# Tuning a Helical Minibinder for a Ferredoxin-Type Domain

The target was a 2Fe-2S ferredoxin-type domain-containing protein from a Gammaproteobacteria bacterium, possibly just one domain of it. Its binding site spanned loops, strands and helices, mixing hydrophobic side chains with a histidine and several charged residues, many of them acidic.

Target sequence: MAKQQMSITVNGDLHELLVSDRQTLLDVIRDQLSLTGTKRGCTTGACGVCTINNEQGEAIFSCLTHALEWDGESITTIEGLESNGELDAMQTAFIEHGALQCGFCTPGVIMSAKAVVNKYPQPTEEQINAGMAGVLCRCTGHIKVKQAIRNDHRIRTRAHQND

Starting binder, 66 residues long: GIMLILRRLRRKAWKELKKGNFRKSFRLKRRIRKIVYKNLDSPEGKIYYRFLMETEIEFLNYLRSQ

In silico complex, binder last:
Amino acid sequence: MAKQQMSITVNGDLHELLVSDRQTLLDVIRDQLSLTGTKRGCTTGACGVCTINNEQGEAIFSCLTHALEWDGESITTIEGLESNGELDAMQTAFIEHGALQCGFCTPGVIMSAKAVVNKYPQPTEEQINAGMAGVLCRCTGHIKVKQAIRNDHRIRTRAHQND
Amino acid sequence: GIMLILRRLRRKAWKELKKGNFRKSFRLKRRIRKIVYKNLDSPEGKIYYRFLMETEIEFLNYLRSQ
């Protein structure tokens, strides 16, 4: 099967890869880049555990999109949320509210939650529900996840209040 | 409108995919995705998003069957 050159920036790092026309973005992330925090689930769009963020901070199901579509693009996986040894506010919110029940689903849930707050920093209940509808996780309590999403803003602005 | 643009782009992307012009097909799919995401907040946003998901699944199923 013929492979083609592509480039992609993942978590701020530029990668030059040879990929086939059949590889999904998830295949590249997991199998070529060894970033296994992004999980394989249903591969039909039903579960959302494969969710990553694009450059605009939007939720993308990496198992549903072909890798070559992303030539020249930038993405963020769960591994890229930590910066300078500090957790992202959403990761901290999940810890504080006890929303970390299962390691399999949590990366996709966090990346979907990030997409909500990237678009709506203080989201309404309807916006949270709409943004999280694509993620099916039976291990994590929906109440705790929603509490974490609502609290992201407070945690993100906490440093300014301490100055 | 926007649905007419999306349907035209999908038709063109299918034509290129069946010819084996994968890069051109995938560039057209990328454009579909960008238009959909830009219009998610519109009243029709859910319809546009469903269109995108159906398109992605159809293309994946086709390529897997080859």
């Amino acid at each position: 099967m013929a492979k083609q050159q592509m480039s992609i920036t993942v978590n701020g790092d530029l990668h030059e890869l040879l990929v086939s026309d059949r590889q999904t973005l998830l295949d590249v992330i997991r199998d070529q880049l060894s970033l296994t925090g992004t999980k394989r689930g249903c591969t039909t769009g039903a579960c959302g555990v494969c969710t990553i963020n694009n450059e605009q901070g939007e939720a993308i199901f990496s198992c549903l999109t072909h890798a070559l579509e992303w030539d020249g693009e930038s993405i963020t996986t769960i591994e890229g949320l930590e910066s300078n040894g500090e957790l992202d506010a959403m990761q901290t919110a999940f810890i504080e509210h006890g929303a970390l029940q299962c390691g399999f689903c949590t990366p996709g849930v966090i990346m979907s939650a990030k997409a909500v707050v990237n678009k709506y920093p203080q989201p309404t209940e309807e916006q949270i529900n709409a943004g999280m509808a694509g993620v099916l996780c039976r291990c994590t309590g929906h109440i705790k996840v929603k509490q974490a999403i609502r609290n992201d803003h407070r945690i993100r602005t906490r440093a300014h209040q301490n100055d | 409108g926007i649905m007419l643009i999306l349907r035209r782009l999908r038709r063109k992307a299918w034509k290129e995919l069946k010819k084996g012009n994968f890069r051109k097909s995938f560039r057209l799919k990328r454009r579909i995705r960008k238009i959909v995401y830009k219009n998610l907040d519109s009243p029709e946003g859910k319809i546009y998003y469903r269109f995108l998901m159906e398109t992605e699944i159809e293309f994946l199923n086709y390529l897997r069957s080859q």

All structures and outcomes described here were computed, and none was measured in an experiment. In each trial, a script mutated the best binder so far, called the reference, and the variant was compared with it. Mutated residues always belong to the binder.

## Lysine for Phe22, methionine for Leu40

Lysine in place of Phe22, with methionine in place of Leu40, scored far below the starting design. Phe22 had rested against the target's Asp21, while Leu40 only grazed its Lys119. The variant had no reliable predicted placement. Losing the aromatic ring was a plausible cause, though the mutations were not separated.

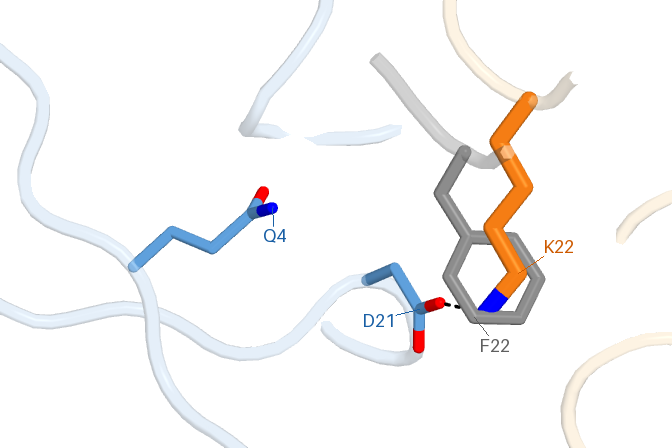
Lysine in place of Phe22 near target Gln4 and Asp21, with the old side chain gray, the new one orange and target residues blue. In every panel, a dashed line is a polar contact in that particular model; the discussion ignores those that don't recur across predictions.

## Arginine for Lys29, glutamate for Asp41

Arginine in place of Lys29 and glutamate in place of Asp41 scored far below the reference. Lys29 had made a hydrogen bond to target His66 and a salt bridge to target Glu69, and Asp41 had done likewise with target Tyr120 and Lys119. Both charges were preserved, yet no convincing complex emerged, suggesting that length or shape mattered.

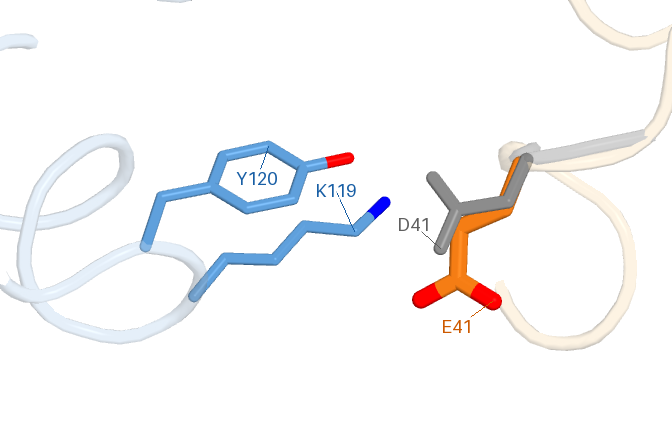
Glutamate in place of Asp41, overlaid on the earlier pose beside target Lys119 and Tyr120.

## Leucine for Ile35

Leucine in place of Ile35 scored about level with the reference. Neither side chain touched the target consistently, which probably explained the tolerance. Binder Glu56 gained contact with target Thr65, but the mutation was not kept.

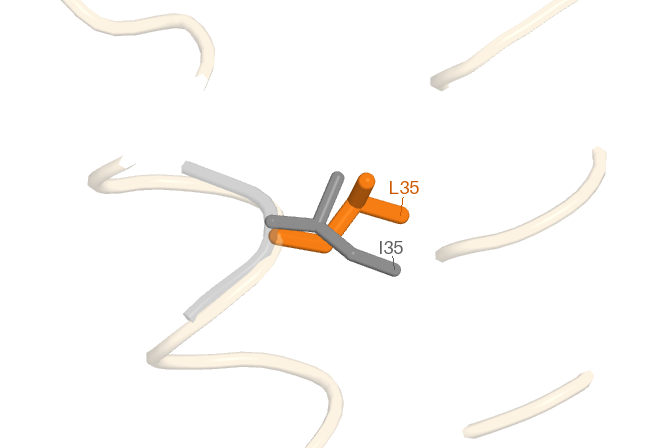
Leucine in place of Ile35, with no target residue close enough to show.

## Methionine for Ile57, serine for Leu63

With methionine in place of Ile57 and serine in place of Leu63, the design scored above the reference and replaced it. Methionine, longer and unbranched, settled against the target's Thr44 and Leu64, which isoleucine had hardly reached. Serine traded leucine's packing against target His66 for a hydrogen bond, and its backbone bonded to target Arg22. Either mutation could have helped.

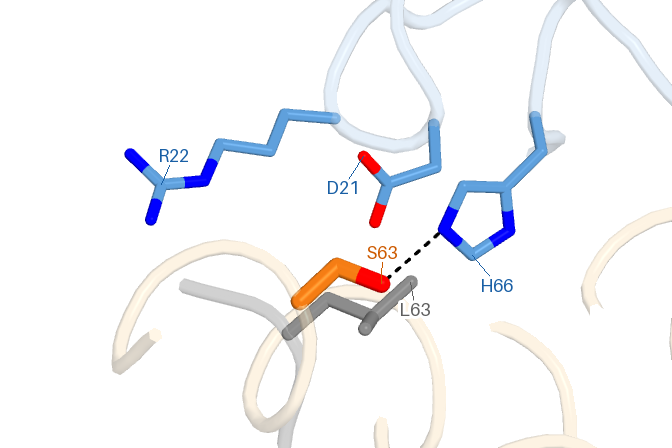
Serine in place of Leu63 beside target Asp21, Arg22 and His66.

## Leucine for Phe59, aspartate for Leu60

Leucine in place of Phe59 and aspartate in place of Leu60 scored far below the new reference. Phe59 had only brushed target His66, but Leu60 had nestled among the target's Thr24, Leu64 and His66. Burying a charge is costly, which may explain why the variant found no dependable position.

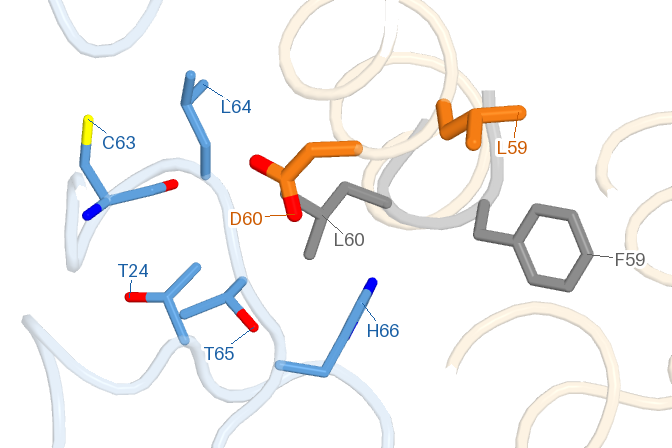
Aspartate in place of Leu60 and leucine in place of Phe59, near target Thr24, Leu64 and His66.

## Valine for Phe22, arginine for Lys29

A variant with valine in place of Phe22 and arginine in place of Lys29 scored far below the reference. The original residues had engaged the target's Asp21, His66 and Glu69, and the new arrangement was uncertain. Arg29 had now featured in two large drops, although never alone.

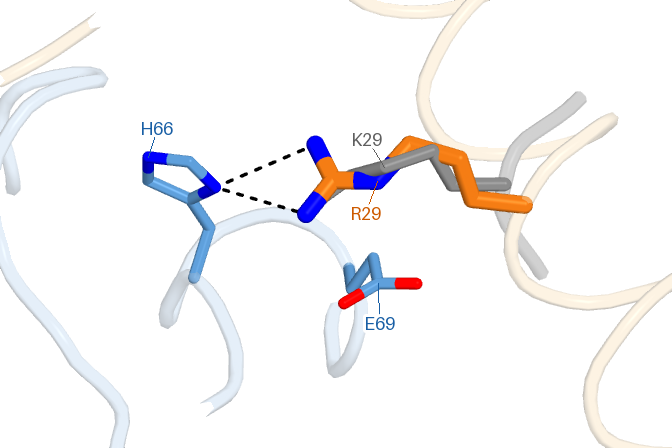
Arginine in place of Lys29 beside target His66 and Glu69.

## Lysine for Arg23, phenylalanine for Asp41

Lysine in place of Arg23, paired with phenylalanine in place of Asp41, scored below the reference. Arg23 had bonded to the target's Gln4, Gln5 backbone and Asp71, whereas lysine held no lasting contact. Phe41 lay against the target's Lys119, Tyr120, Gln127 and Gly131 but gave up the salt bridge to Lys119. The added packing apparently did not repay the lost polar bonds.

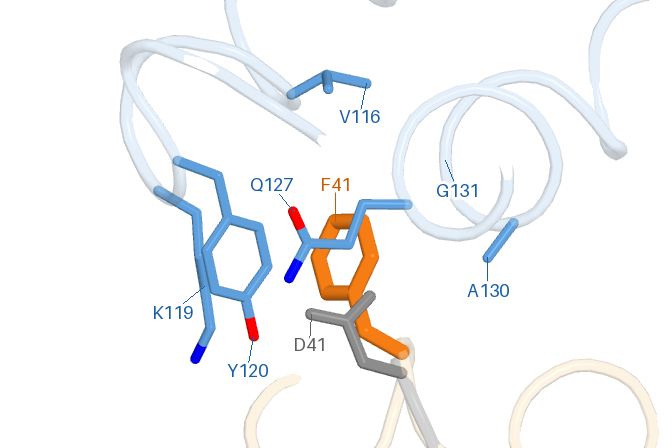
Phenylalanine in place of Asp41 near target Lys119, Tyr120, Gln127 and Gly131, with the old binder overlaid on the new pose.

## Arginine for Phe26, serine for Asp41

Arginine in place of Phe26 and serine in place of Asp41 scored far below the reference. Phe26 had spread across the target's Asp21, His66, Leu68 and Glu69, and Asp41 had paired with target Lys119. No trustworthy complex was predicted, so offering a positive charge to that acidic patch was seemingly not enough to offset the losses.

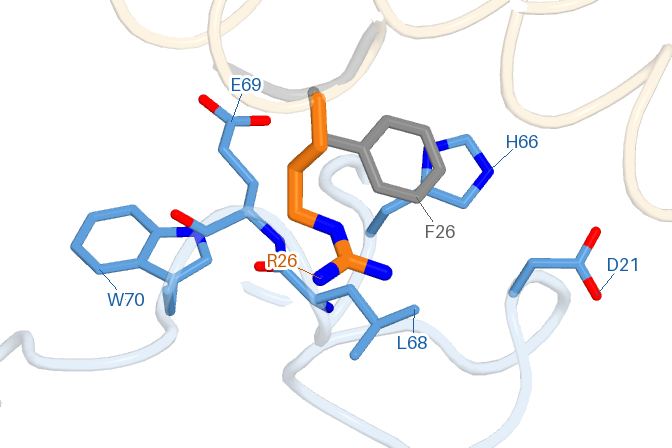
Arginine in place of Phe26, overlaid on the earlier pose near target Asp21, His66, Leu68 and Glu69.

## Tyrosine for Arg23, glycine for Tyr37

With tyrosine in place of Arg23 and glycine in place of Tyr37, the binder scored far below the reference and could not be placed reliably. Tyr37 had leaned on the target's Glu58 and Ile60 and hydrogen-bonded to its Ala59 backbone. Glycine removes that side chain and tends to loosen helices, a likely cost on top of losing Arg23's bonds.

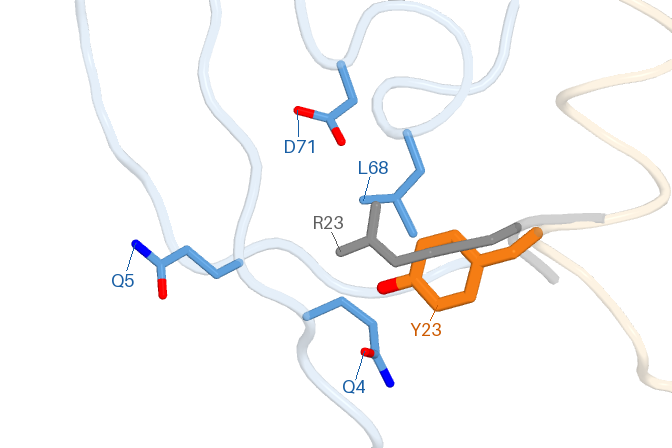
Tyrosine in place of Arg23 near target Gln4, Gln5, Leu68 and Asp71.

## Lysine for Ile47, leucine for Ser63

Lysine in place of Ile47 and leucine in place of Ser63 scored below the reference. Position 47 made no persistent contact in either form. Leucine still touched target His66 but could not supply serine's hydrogen bond, making it the likelier cause.

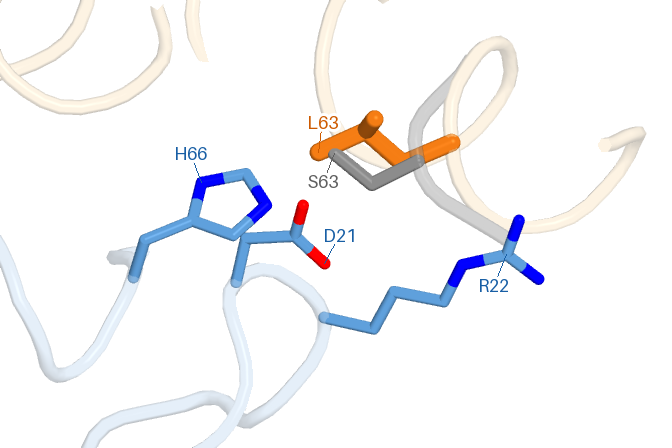
Leucine in place of Ser63 near target Asp21, Arg22 and His66.

## Methionine for Phe22, glutamate for Tyr37

Methionine in place of Phe22, together with glutamate in place of Tyr37, scored far below the reference. Both aromatic rings were gone, and the binding geometry became unclear. Glutamate may also have been repelled by target Glu58, where the tyrosine had rested.

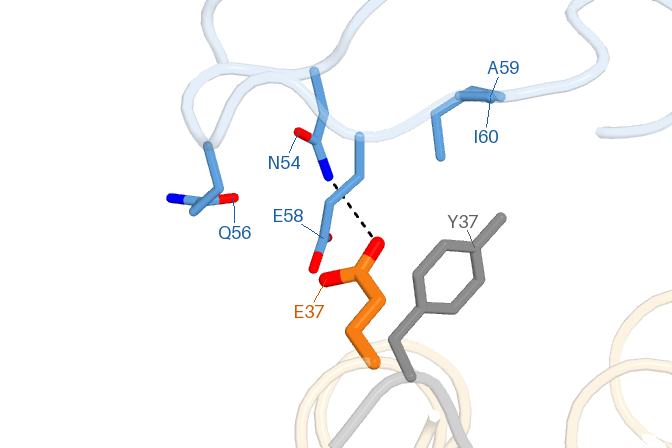
Glutamate in place of Tyr37 beside target Glu58, Ala59 and Ile60.

## Valine for Arg30, methionine for Phe59

Valine in place of Arg30 and methionine in place of Phe59 scored above the reference, and both were carried forward. Arg30 had hydrogen-bonded to the target's backbone at Glu69 and Asp71 and formed a salt bridge with its Glu73. Valine kept only the packing against Glu69, while Met59, like phenylalanine, just skimmed target His66. The contacts did not explain the gain.

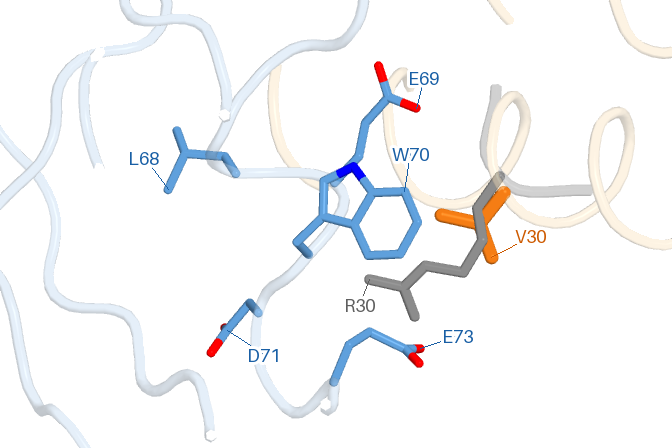
Valine in place of Arg30 near target Glu69, Asp71 and Glu73.

## Isoleucine for Phe26, tyrosine for Glu56

The combination of isoleucine in place of Phe26 and tyrosine in place of Glu56 scored far below the updated reference, without a credible docked structure. Branched isoleucine may have covered the target's His66 and Leu68 less well than a flat ring. Alternatively, tyrosine may have been too bulky where Glu56 had bonded to target Thr65.

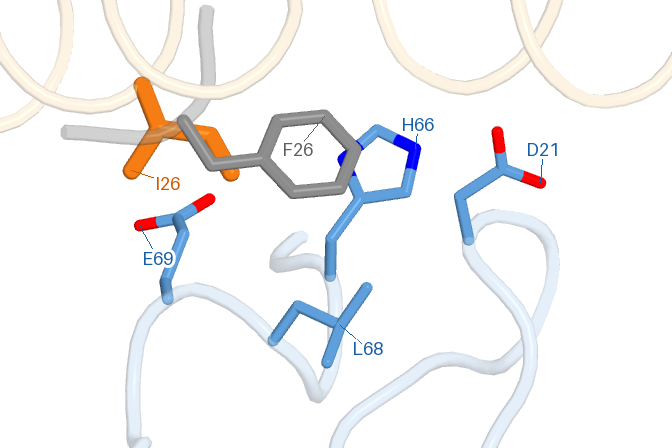
Isoleucine in place of Phe26 among target Asp21, His66, Leu68 and Glu69.

## Leucine for Ser63

On its own, leucine in place of Ser63 scored below the reference. Packing against target His66 remained, but the hydrogen bond to it disappeared, as did one from the binder's Gln66 backbone to target Arg22. This trial isolated a predicted benefit of serine.

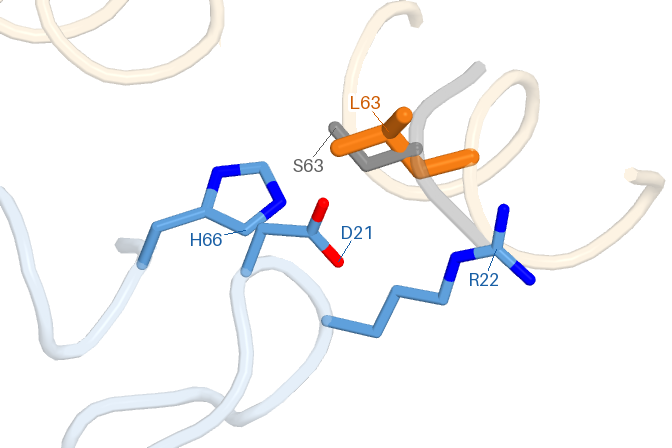
Leucine in place of Ser63, shown with target Asp21, Arg22 and His66.

## Glutamate for Met59

Glutamate in place of Met59 scored far below the reference and left the binder's position uncertain. Methionine's faint contact with target His66 did not account for so large a drop. One possibility was repulsion between the added acid and nearby target Glu69.

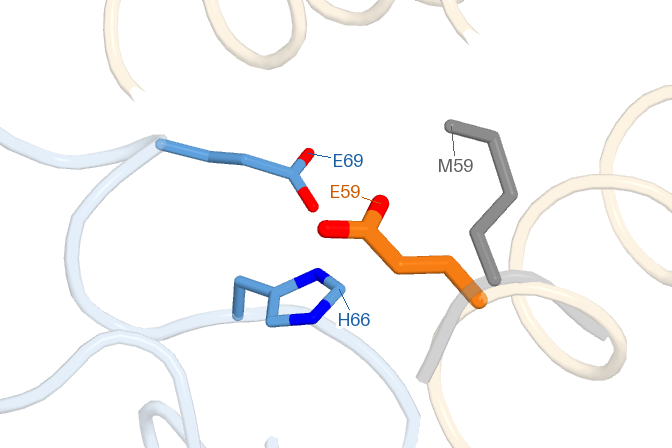
Glutamate in place of Met59, overlaid on the earlier pose near target His66 and Glu69.

## Asparagine for Glu56

Asparagine in place of Glu56 scored far above the reference, and this variant took over. Glu56 had hydrogen-bonded to target Thr65 but held its negative charge close to target Glu69. Shorter, neutral asparagine instead fitted against target Leu64 and bonded to its backbone, while the binder's Arg64 backbone gained a bond to target Arg22. Relief of repulsion and a closer fit probably both contributed.

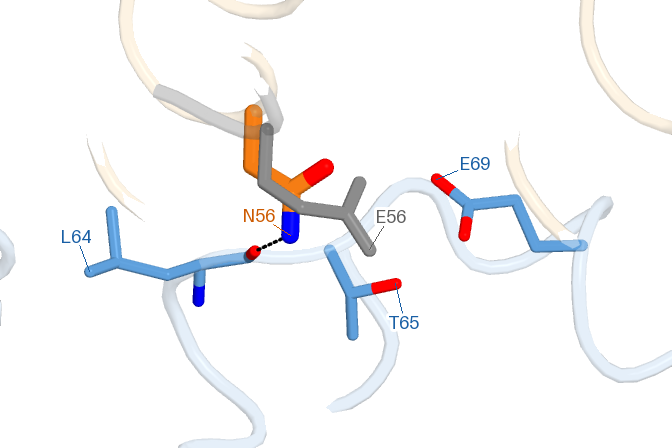
Asparagine in place of Glu56 beside target Leu64, Thr65 and Glu69.

## Arginine for Val30, leucine for Ser63

Arginine in place of Val30 and leucine in place of Ser63, both starting residues, scored below the new reference. Arginine recovered its bonds to the target's Glu69, Asp71 and Glu73. However, position 63 lost its hydrogen bond to target His66, and binder Leu60 lost touch with the target's Thr24 and Thr65, perhaps outweighing those gains.

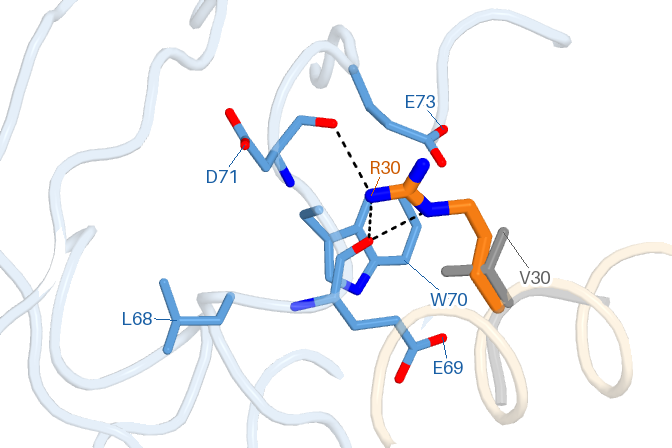
Arginine in place of Val30 near target Glu69, Asp71 and Glu73.

## Leucine for Ser63, with Asn56 present

Leucine in place of Ser63 alone now scored far below the reference. Although its backbone bonded to target Arg22, the hydrogen bond to target His66 vanished, and binder Arg64 lost its backbone bond to target Arg22 and its salt bridge to target Asp27. The preceding trial's drop was smaller, so Arg30 may have cushioned it.

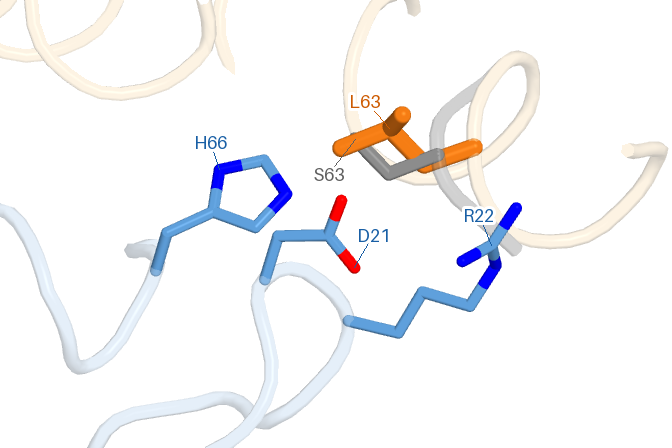
Leucine in place of Ser63 alongside target Asp21, Arg22 and His66.

## Histidine for Lys29, asparagine for Val30

With histidine in place of Lys29 and asparagine in place of Val30, the design scored far below the reference. The new residues hydrogen-bonded to the target's Glu69 and Glu73, respectively, but lysine's salt bridge to Glu69 and its bond to target His66 were gone. Histidine, shorter and mostly neutral, was probably a poor substitute.

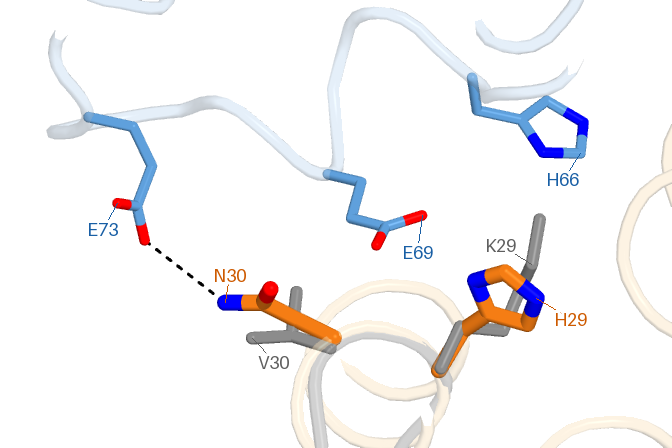
Histidine in place of Lys29 and asparagine in place of Val30, near target His66, Glu69 and Glu73.

## The final design

The best design carried Val30, Asn56, Met57, Met59 and Ser63. It scored far above the start, and its interface was predicted with confidence.

Final sequence: GIMLILRRLRRKAWKELKKGNFRKSFRLKVRIRKIVYKNLDSPEGKIYYRFLMETNMEMLNYSRSQ

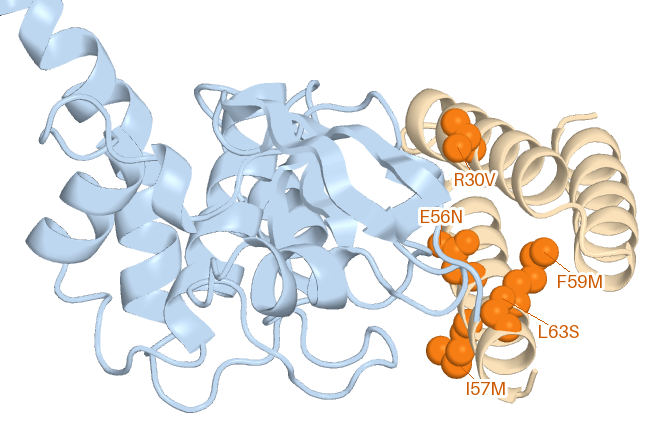
The final complex, with the target pale blue, the binder pale orange and side chains that differ from the start as orange spheres.

## What this target wants from a binder

The predictions favored two helices lying across the target's stretch from Glu58 to Trp70. The firmest lessons came from single mutations on the binder's third helix, which favored small, neutral, polar side chains at two positions: asparagine at 56, bonding to the backbone of target Leu64, and serine at 63, bonding to target His66. Around them, binder Tyr49, Met53, Met57 and Leu60 supplied hydrophobic packing, and Arg64 paired with target Asp27.

On the binder's second helix, the predictions favored keeping aromatic rings at 22, 26 and 37, and lysine at 29 to link the target's His66 and Glu69. Aspartate at 41, in the adjoining loop, complemented target Lys119. These preferences were less certain, since each position was changed only alongside another. Position 30 accommodated valine or arginine.

The predictions argued against glutamate at binder positions 56 and 59, leucine at 63 and, more tentatively, aspartate at 60. Extra contacts alone did not ensure a better design, and keeping negative charge away from target Glu69 appeared to matter even at the edge of the interface.